Side-chain requirements of a minibinder for a bacterial endonuclease/exonuclease/phosphatase domain

The starting design is a 94-residue minibinder that lays its second helix, and the loop after it, against a bacterial endonuclease/exonuclease/phosphatase domain-containing protein. All structures and binding effects described here are predicted by computation, and none has been measured.

Target sequence: MTDSSLRLLTWNIQSGRGCDGLVALDRIIQHIKSMGQLEVICLQEVARYFDEYVSASQPDQLAALCKAFSDYTPIWGATLSWPGATPSQRREFGNLTLVKGPVLDQRIHCLPMRGSHYAADTWQTPRCAVETLIDWHGPIRILNTHLAYHDADERLAQLYYLNACGHAWQQQVTAPAQPGTGIYSQPHNTQSTLLCGDLNLDSRSDQHALLEQQGWQDAFQLCHPQQPHTPTCGIHDSVQWPEGPHCRDFVWLKQLTPSSLEVDTVTQLSDHQPLIVTLEPPVHDTP

Starting binder sequence: GENVDLRLEIDIDARDDEEREAVERFLEEVRRQAEKLEERGAKVKRNSDTEFDIDLSPEDFYNFMMAIVLAKPRRRGGGDDDPLVRLRPRTSRS

Predicted structure:
Amino acid sequence: MTDSSLRLLTWNIQSGRGCDGLVALDRIIQHIKSMGQLEVICLQEVARYFDEYVSASQPDQLAALCKAFSDYTPIWGATLSWPGATPSQRREFGNLTLVKGPVLDQRIHCLPMRGSHYAADTWQTPRCAVETLIDWHGPIRILNTHLAYHDADERLAQLYYLNACGHAWQQQVTAPAQPGTGIYSQPHNTQSTLLCGDLNLDSRSDQHALLEQQGWQDAFQLCHPQQPHTPTCGIHDSVQWPEGPHCRDFVWLKQLTPSSLEVDTVTQLSDHQPLIVTLEPPVHDTP
Amino acid sequence: GENVDLRLEIDIDARDDEEREAVERFLEEVRRQAEKLEERGAKVKRNSDTEFDIDLSPEDFYNFMMAIVLAKPRRRGGGDDDPLVRLRPRTSRS
């Protein structure tokens, strides 16, 4: 990582399906490369060998993205891993974080799922958060996630899970366990956290307010005070989003300072718009 | 550190016997979760079947809320804007 600002992209790429209905991952790759230098790339809805989602020419989107961004370290959070056409070609779906520079630690969180579907007309799929510690003026934590869509209570439980993690990280930083050797050494932790992705919550919702009440700062609101959130979906796809444009993709911050947050409202390469946040280096010592 | 002072209110809109039975099972689960909090040292005041004052650690607060949110019954065919049960937690640090 440089000692300059950090640029991070979050984008639900809909497995490479554009508003024209075509799956073409190369267009997304080229668009990301046109955004200038990005230190972190957080993608949601990356698919491997799911014939329903991938093109025949690029059936493994993880492999294609890793090749296209070969100077980045990939952190893959599969939420599913089902049998595919061959034993080595498993059907996977999930979130991908790409980091240019050192990765200090990584972990995949299996998010809470509802066990009972009493009276269920609700669809469900497993969800994860990809946690990555990077070295940028000390350790910072990047959470890349895609929260529950169809069940608002499941999504709320996932938000409580992430806040429980945040509390535990704070406790570990302020009152760490005695370090041992090997797997007991505990060399890296931080309270500085960026949570991003398709949170499937509306910017006007009680769940947005819950995150604010738990001490998260919405990077869009910090950079654009007194403005309504720029829509992140429904701009170019009224068939998928008949309710119209609205914001459900976010960058949330704890102990990090943004200088800008931009939403690319023009691209039609996904039914969601990309967000780029720029973070400024800390101006004071941190403990 | 600091404990959380939780006021939990539960609003119920059950409209038939099936829904009332689902709510009864949910309230039993809330009671069971509150008893587990007491076993862990939380101070629980049960004002009614649907109103609780709880002084608990932040770890227990997040775990309790996660558990009861996931246990909420759902109205058949209802969306998020027509809930059978609405949870209204209010918190402060103690």

The binder's Phe61, Tyr62, Met65, Met66, Val69 and Leu70 cover a helical stretch of the target around Ala157 and Tyr160. In the following loop, Lys72 and Arg74 form salt bridges with the target's Asp153 and Asp151. Throughout, residues numbered above 100 belong to the target, and the rest to the binder.

The first variant changes lysine 72 to histidine, and predicted affinity decreases. The backbone hydrogen bond to Arg114 survives, but the salt bridge with Asp153 becomes an ordinary hydrogen bond. A mostly neutral histidine probably complements this carboxylate less well.

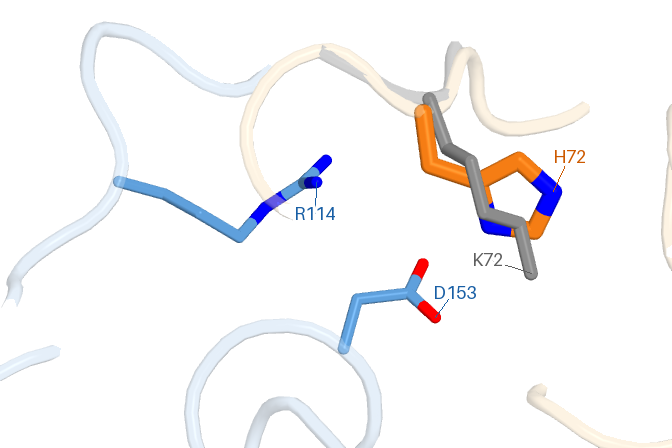
Lysine 72 to histidine beside Arg114 and Asp153, with the old side chain gray, the new one orange and target residues blue. The close-ups each come from a single predicted structure, whose polar contacts are dashed; some don't hold up in repeat predictions, and the text doesn't count them.

Mutating proline 58 to tyrosine, in the second helix, leaves predicted affinity about the same. Either ring rests against His167, which Tyr62 now also touches, with no evident benefit.

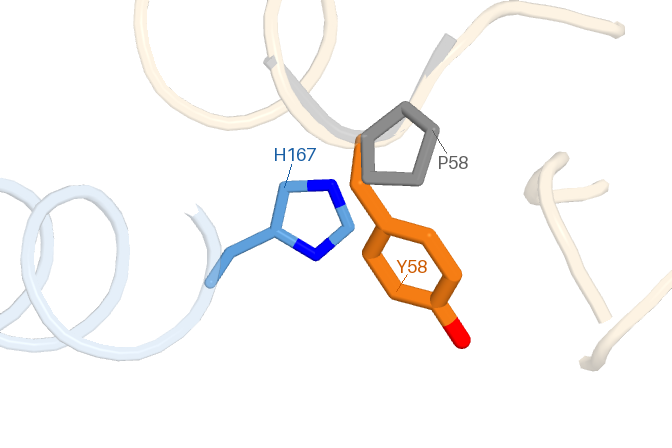
Proline 58 to tyrosine, with His167.

With tyrosine 62 to arginine, predicted affinity decreases sharply. Tyrosine lies against Tyr160, Asn163 and Ala164 and hydrogen-bonds to Gln214, whereas arginine touches only Ala164 and His167. The long cationic chain seems a poor fit, and Met66 also loses Tyr160.

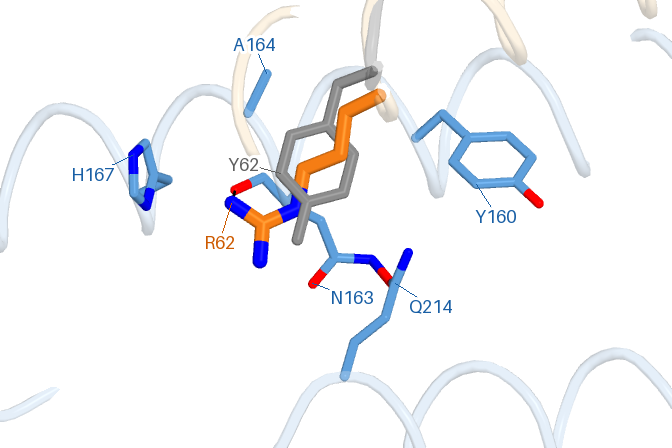
Tyrosine 62 to arginine, with Tyr160, Asn163, Ala164, His167 and Gln214.

Pairing tyrosine 62 to aspartate with valine 69 to isoleucine increases predicted affinity. Aspartate gives up Gln214 but stays against Tyr160 and hydrogen-bonds to Asn163 and His167. Isoleucine keeps valine's contacts with Asp153, Leu156 and Ala157 and extends to Tyr160. Either could account for the gain, and both are carried forward.

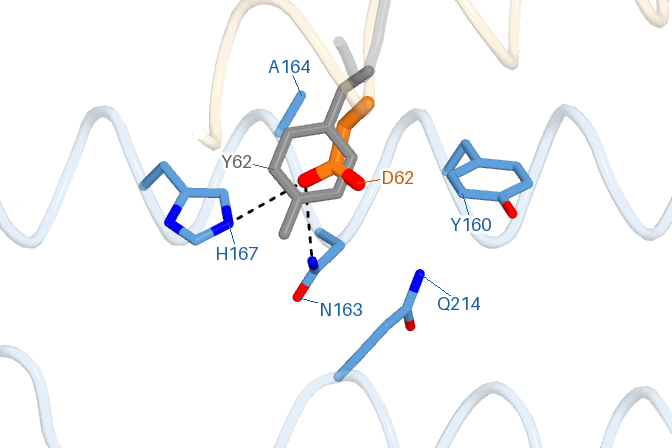
Tyrosine 62 to aspartate, with Tyr160, Asn163, Ala164, His167 and Gln214.

Changing methionine 66 to valine makes little difference to predicted affinity. The shorter side chain retains Pro112, Ala157 and Tyr161 and adds Tyr160, so this hydrophobic patch appears to accept either shape. Methionine stays.

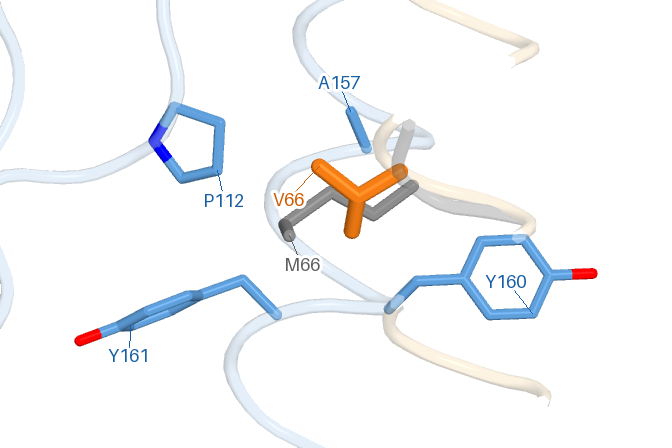
Methionine 66 to valine, with Pro112, Ala157, Tyr160 and Tyr161.

When glutamate 19 to leucine accompanies methionine 65 to histidine, predicted affinity falls steeply. Position 19, in the first helix, has no stable target contact in either form. His65 still meets Tyr160, but Phe61 loses that ring and Lys72 packs less against Asp153. A polar imidazole may suit the site poorly, although an effect of Leu19 on the fold cannot be excluded.

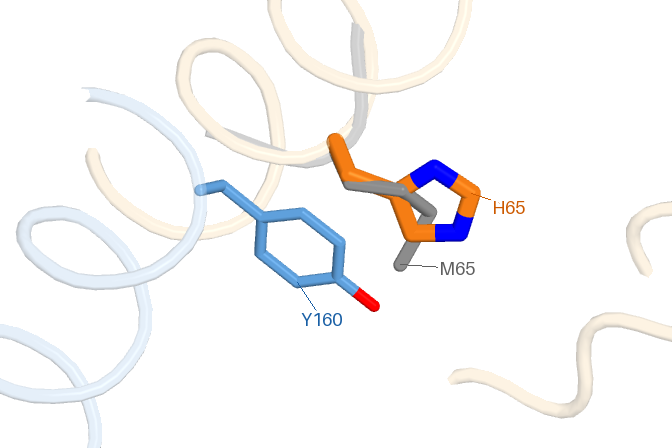
Methionine 65 to histidine, with Tyr160.

Glutamate 18 to aspartate and glutamate 59 to arginine together leave predicted affinity essentially unchanged. Position 18, in the first helix, only grazes Tyr118 before and after. Arg59 keeps His167, adds Ala168 and hydrogen-bonds to Gln171, yet the pair earns no place in the design.

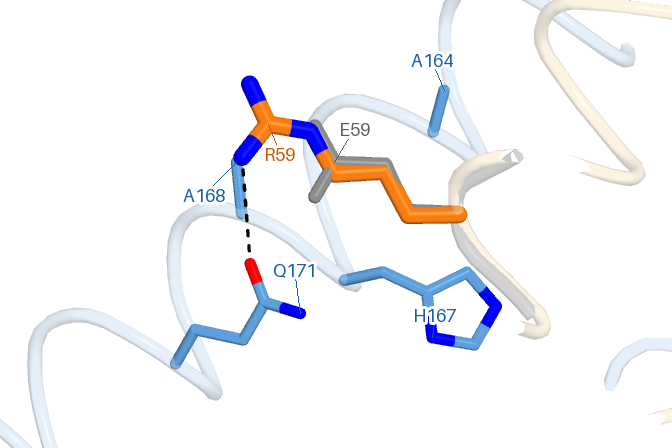
Glutamate 59 to arginine, with Ala164, His167, Ala168 and Gln171.

The next variant carries glutamate 18 to arginine and glutamate 59 to aspartate, and its predicted affinity is lower. Arg18 sits more firmly on Tyr118, but the shorter Asp59 only brushes Ala164 and His167. Lost reach at position 59 is a plausible cause, though neither mutation is isolated.

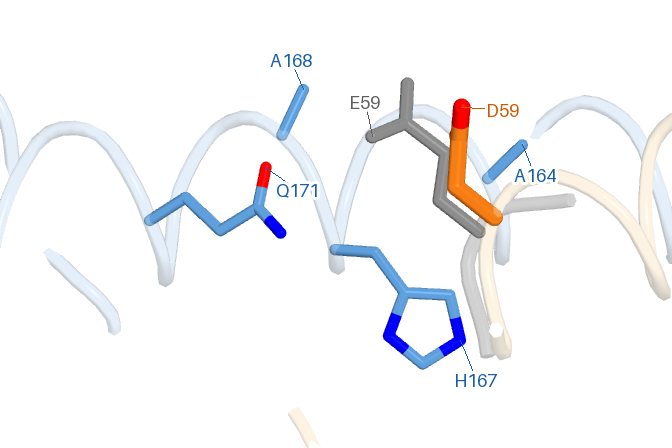
Glutamate 59 to aspartate, with Ala164, His167, Ala168 and Gln171.

Phenylalanine 26 to tyrosine, in the first helix, has no appreciable effect on predicted affinity. Neither ring engages the target, although Arg74 now rests against Thr122. The mutation is set aside.

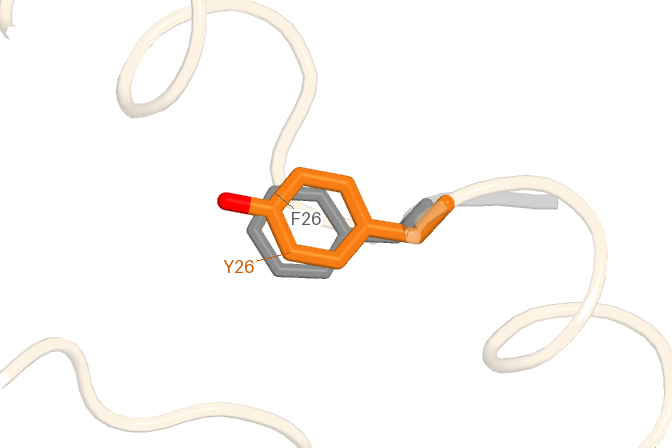
Phenylalanine 26 to tyrosine, with no target residue near enough to draw.

On changing leucine 56 to glycine, in the third strand, predicted affinity increases, making this the best design so far. Neither residue holds a contact with the target, and Phe61 loosens from Tyr160, so the contacts do not explain the gain. Removing the side chain might let the nearby second helix settle differently.

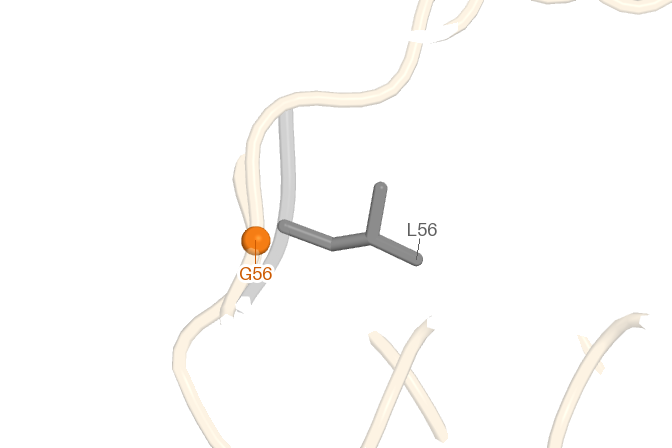
Leucine 56 to glycine, with no target residue near enough to draw.

Predicted affinity holds steady with leucine 70 to methionine. The new side chain keeps Pro112, Arg114 and Ala157 and adds Met113, while Arg74 loses its hydrogen bond to Thr122. A flexible aliphatic substitute seems tolerated, but leucine remains.

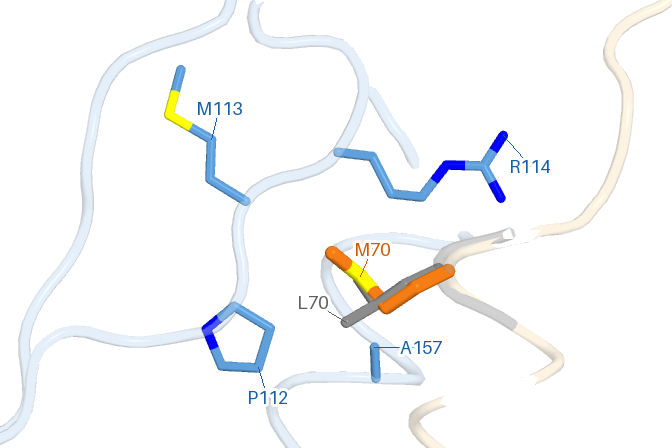
Leucine 70 to methionine, with Pro112, Met113, Arg114 and Ala157.

Combining isoleucine 69 to lysine with proline 73 to histidine produces a large decrease in predicted affinity. No reliable binding arrangement emerges, so the new contacts are unknown. Ile69 lies against Leu156, Ala157 and Tyr160, where a charge would probably be costly to bury. Pro73 scarcely meets Tyr118, but replacing it could alter the loop's shape.

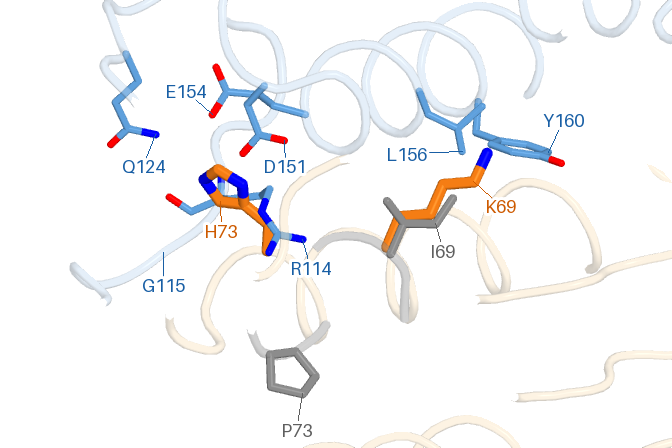
Isoleucine 69 to lysine and proline 73 to histidine, laid onto the earlier design's pose near Arg114, Leu156 and Tyr160.

For phenylalanine 61 to methionine with methionine 65 to leucine, predicted affinity is much as before. Position 61 loses its faint touch on Tyr160, while Leu65 takes over methionine's place against the ring, suggesting that either aliphatic residue serves. Neither mutation is kept.

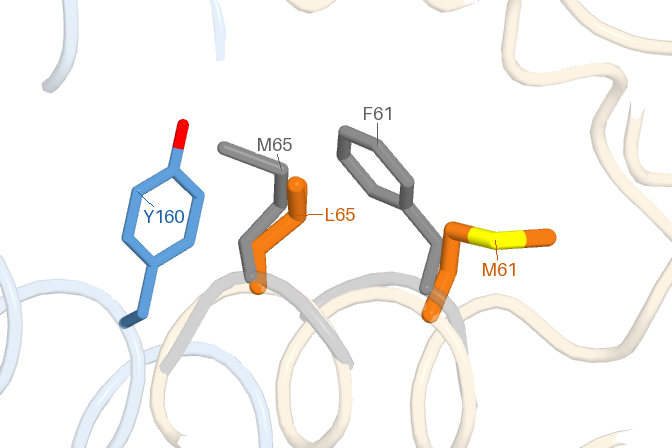
Phenylalanine 61 to methionine and methionine 65 to leucine, with Tyr160.

Asparagine 63 to proline, together with arginine 76 to methionine, decreases predicted affinity. Pro63 presses closer to Ala164, but Pro58 loses His167 and Glu59 loses Ala168, as might follow if proline distorts the helix. In the loop, Met76 gives up arginine's contact with Ala119, which may also contribute.

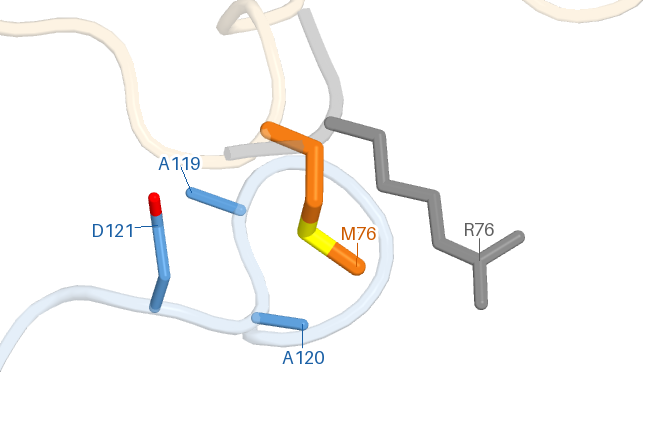
Arginine 76 to methionine, with Ala119, Ala120 and Asp121.

With leucine 70 to phenylalanine, predicted affinity drops markedly. The ring touches the same residues as methionine does, but Ile69 and Lys72 both lose their backbone hydrogen bonds to Arg114. Its rigid bulk probably pushes the end of the helix away from the target loop.

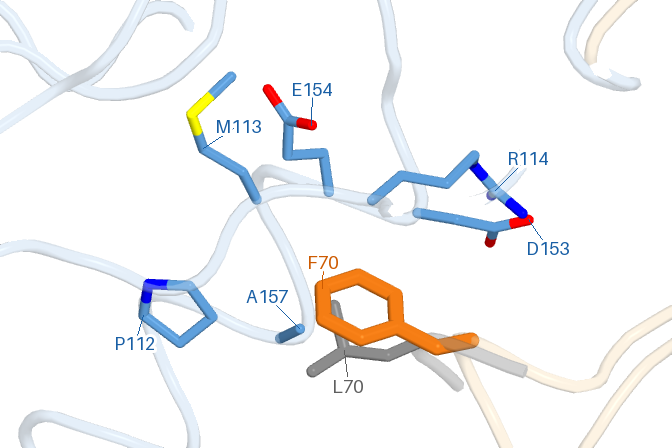
Leucine 70 to phenylalanine, with Pro112, Met113, Arg114 and Ala157.

Phenylalanine 26 to tyrosine and methionine 66 to valine are next made together, and predicted affinity increases. Tyr26 stays clear of the target, and Val66 again adds Tyr160. Asp62 trades its hydrogen bond with His167 for one to the Ala164 backbone, Leu70 shifts from Pro112 to Met113, and Ile69 loses its bond to Arg114. Each mutation was neutral alone before Gly56 was introduced, so the gain may depend on their pairing or on that background. Both are kept.

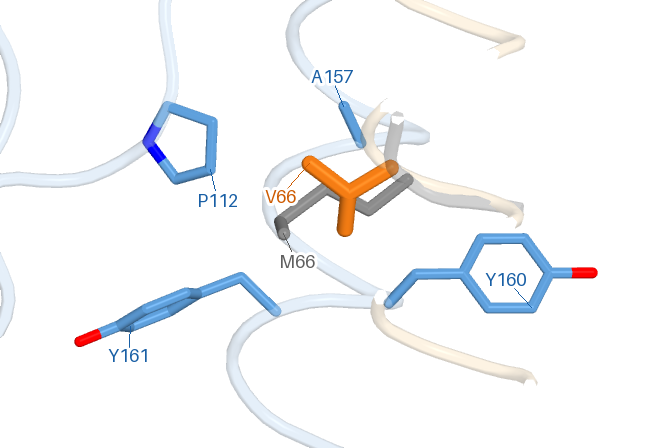
Methionine 66 to valine, with Pro112, Ala157, Tyr160 and Tyr161.

Introducing methionine 65 to phenylalanine and leucine 70 to asparagine lowers predicted affinity greatly. Phe65 remains against Tyr160, but the small, polar Asn70 only skims the surface that leucine covers, and Val66 loses Ala157. Weaker hydrophobic packing is a likely cause, though the added bulk at position 65 may share in it.

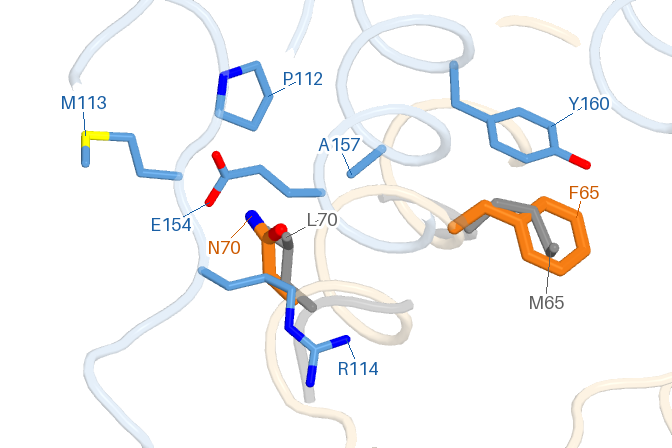
Methionine 65 to phenylalanine and leucine 70 to asparagine, with Met113, Arg114, Ala157 and Tyr160.

The best design overall carries Tyr26, Gly56, Asp62, Val66 and Ile69. Its interface is confidently modelled, and its predicted affinity is far higher than at the start.

Final binder sequence: GENVDLRLEIDIDARDDEEREAVERYLEEVRRQAEKLEERGAKVKRNSDTEFDIDGSPEDFDNFMVAIILAKPRRRGGGDDDPLVRLRPRTSRS

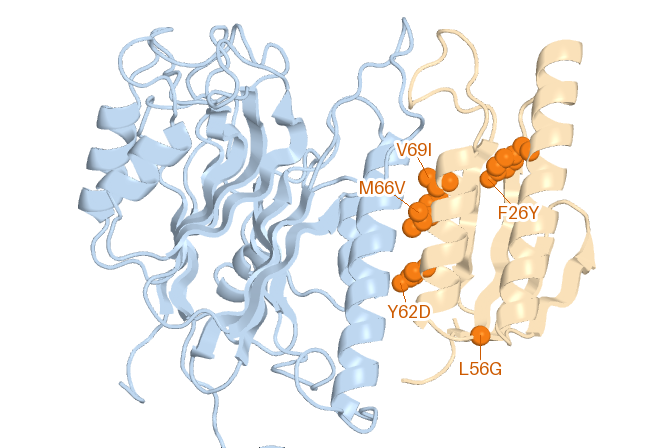
The final complex, with the target pale blue, the binder pale orange and side chains that differ from the start as orange spheres.

For this target, the predictions favor an aliphatic helix face over Leu156, Ala157, Tyr160 and the Pro112 to Arg114 loop: methionine or leucine at 65, valine or methionine at 66, isoleucine at 69, and leucine or methionine at 70. Polar partners flank it, with Asp62 hydrogen-bonding to Asn163, and Lys72 and Arg74 pairing with Asp153 and Asp151. Gly56 helps from outside the interface. The predictions disfavor arginine at 62, phenylalanine at 70 and histidine at 72. Less certainly, since these were tried only in pairs, they argue against rings at 65, lysine at 69, asparagine at 70 and proline within the helix at 63.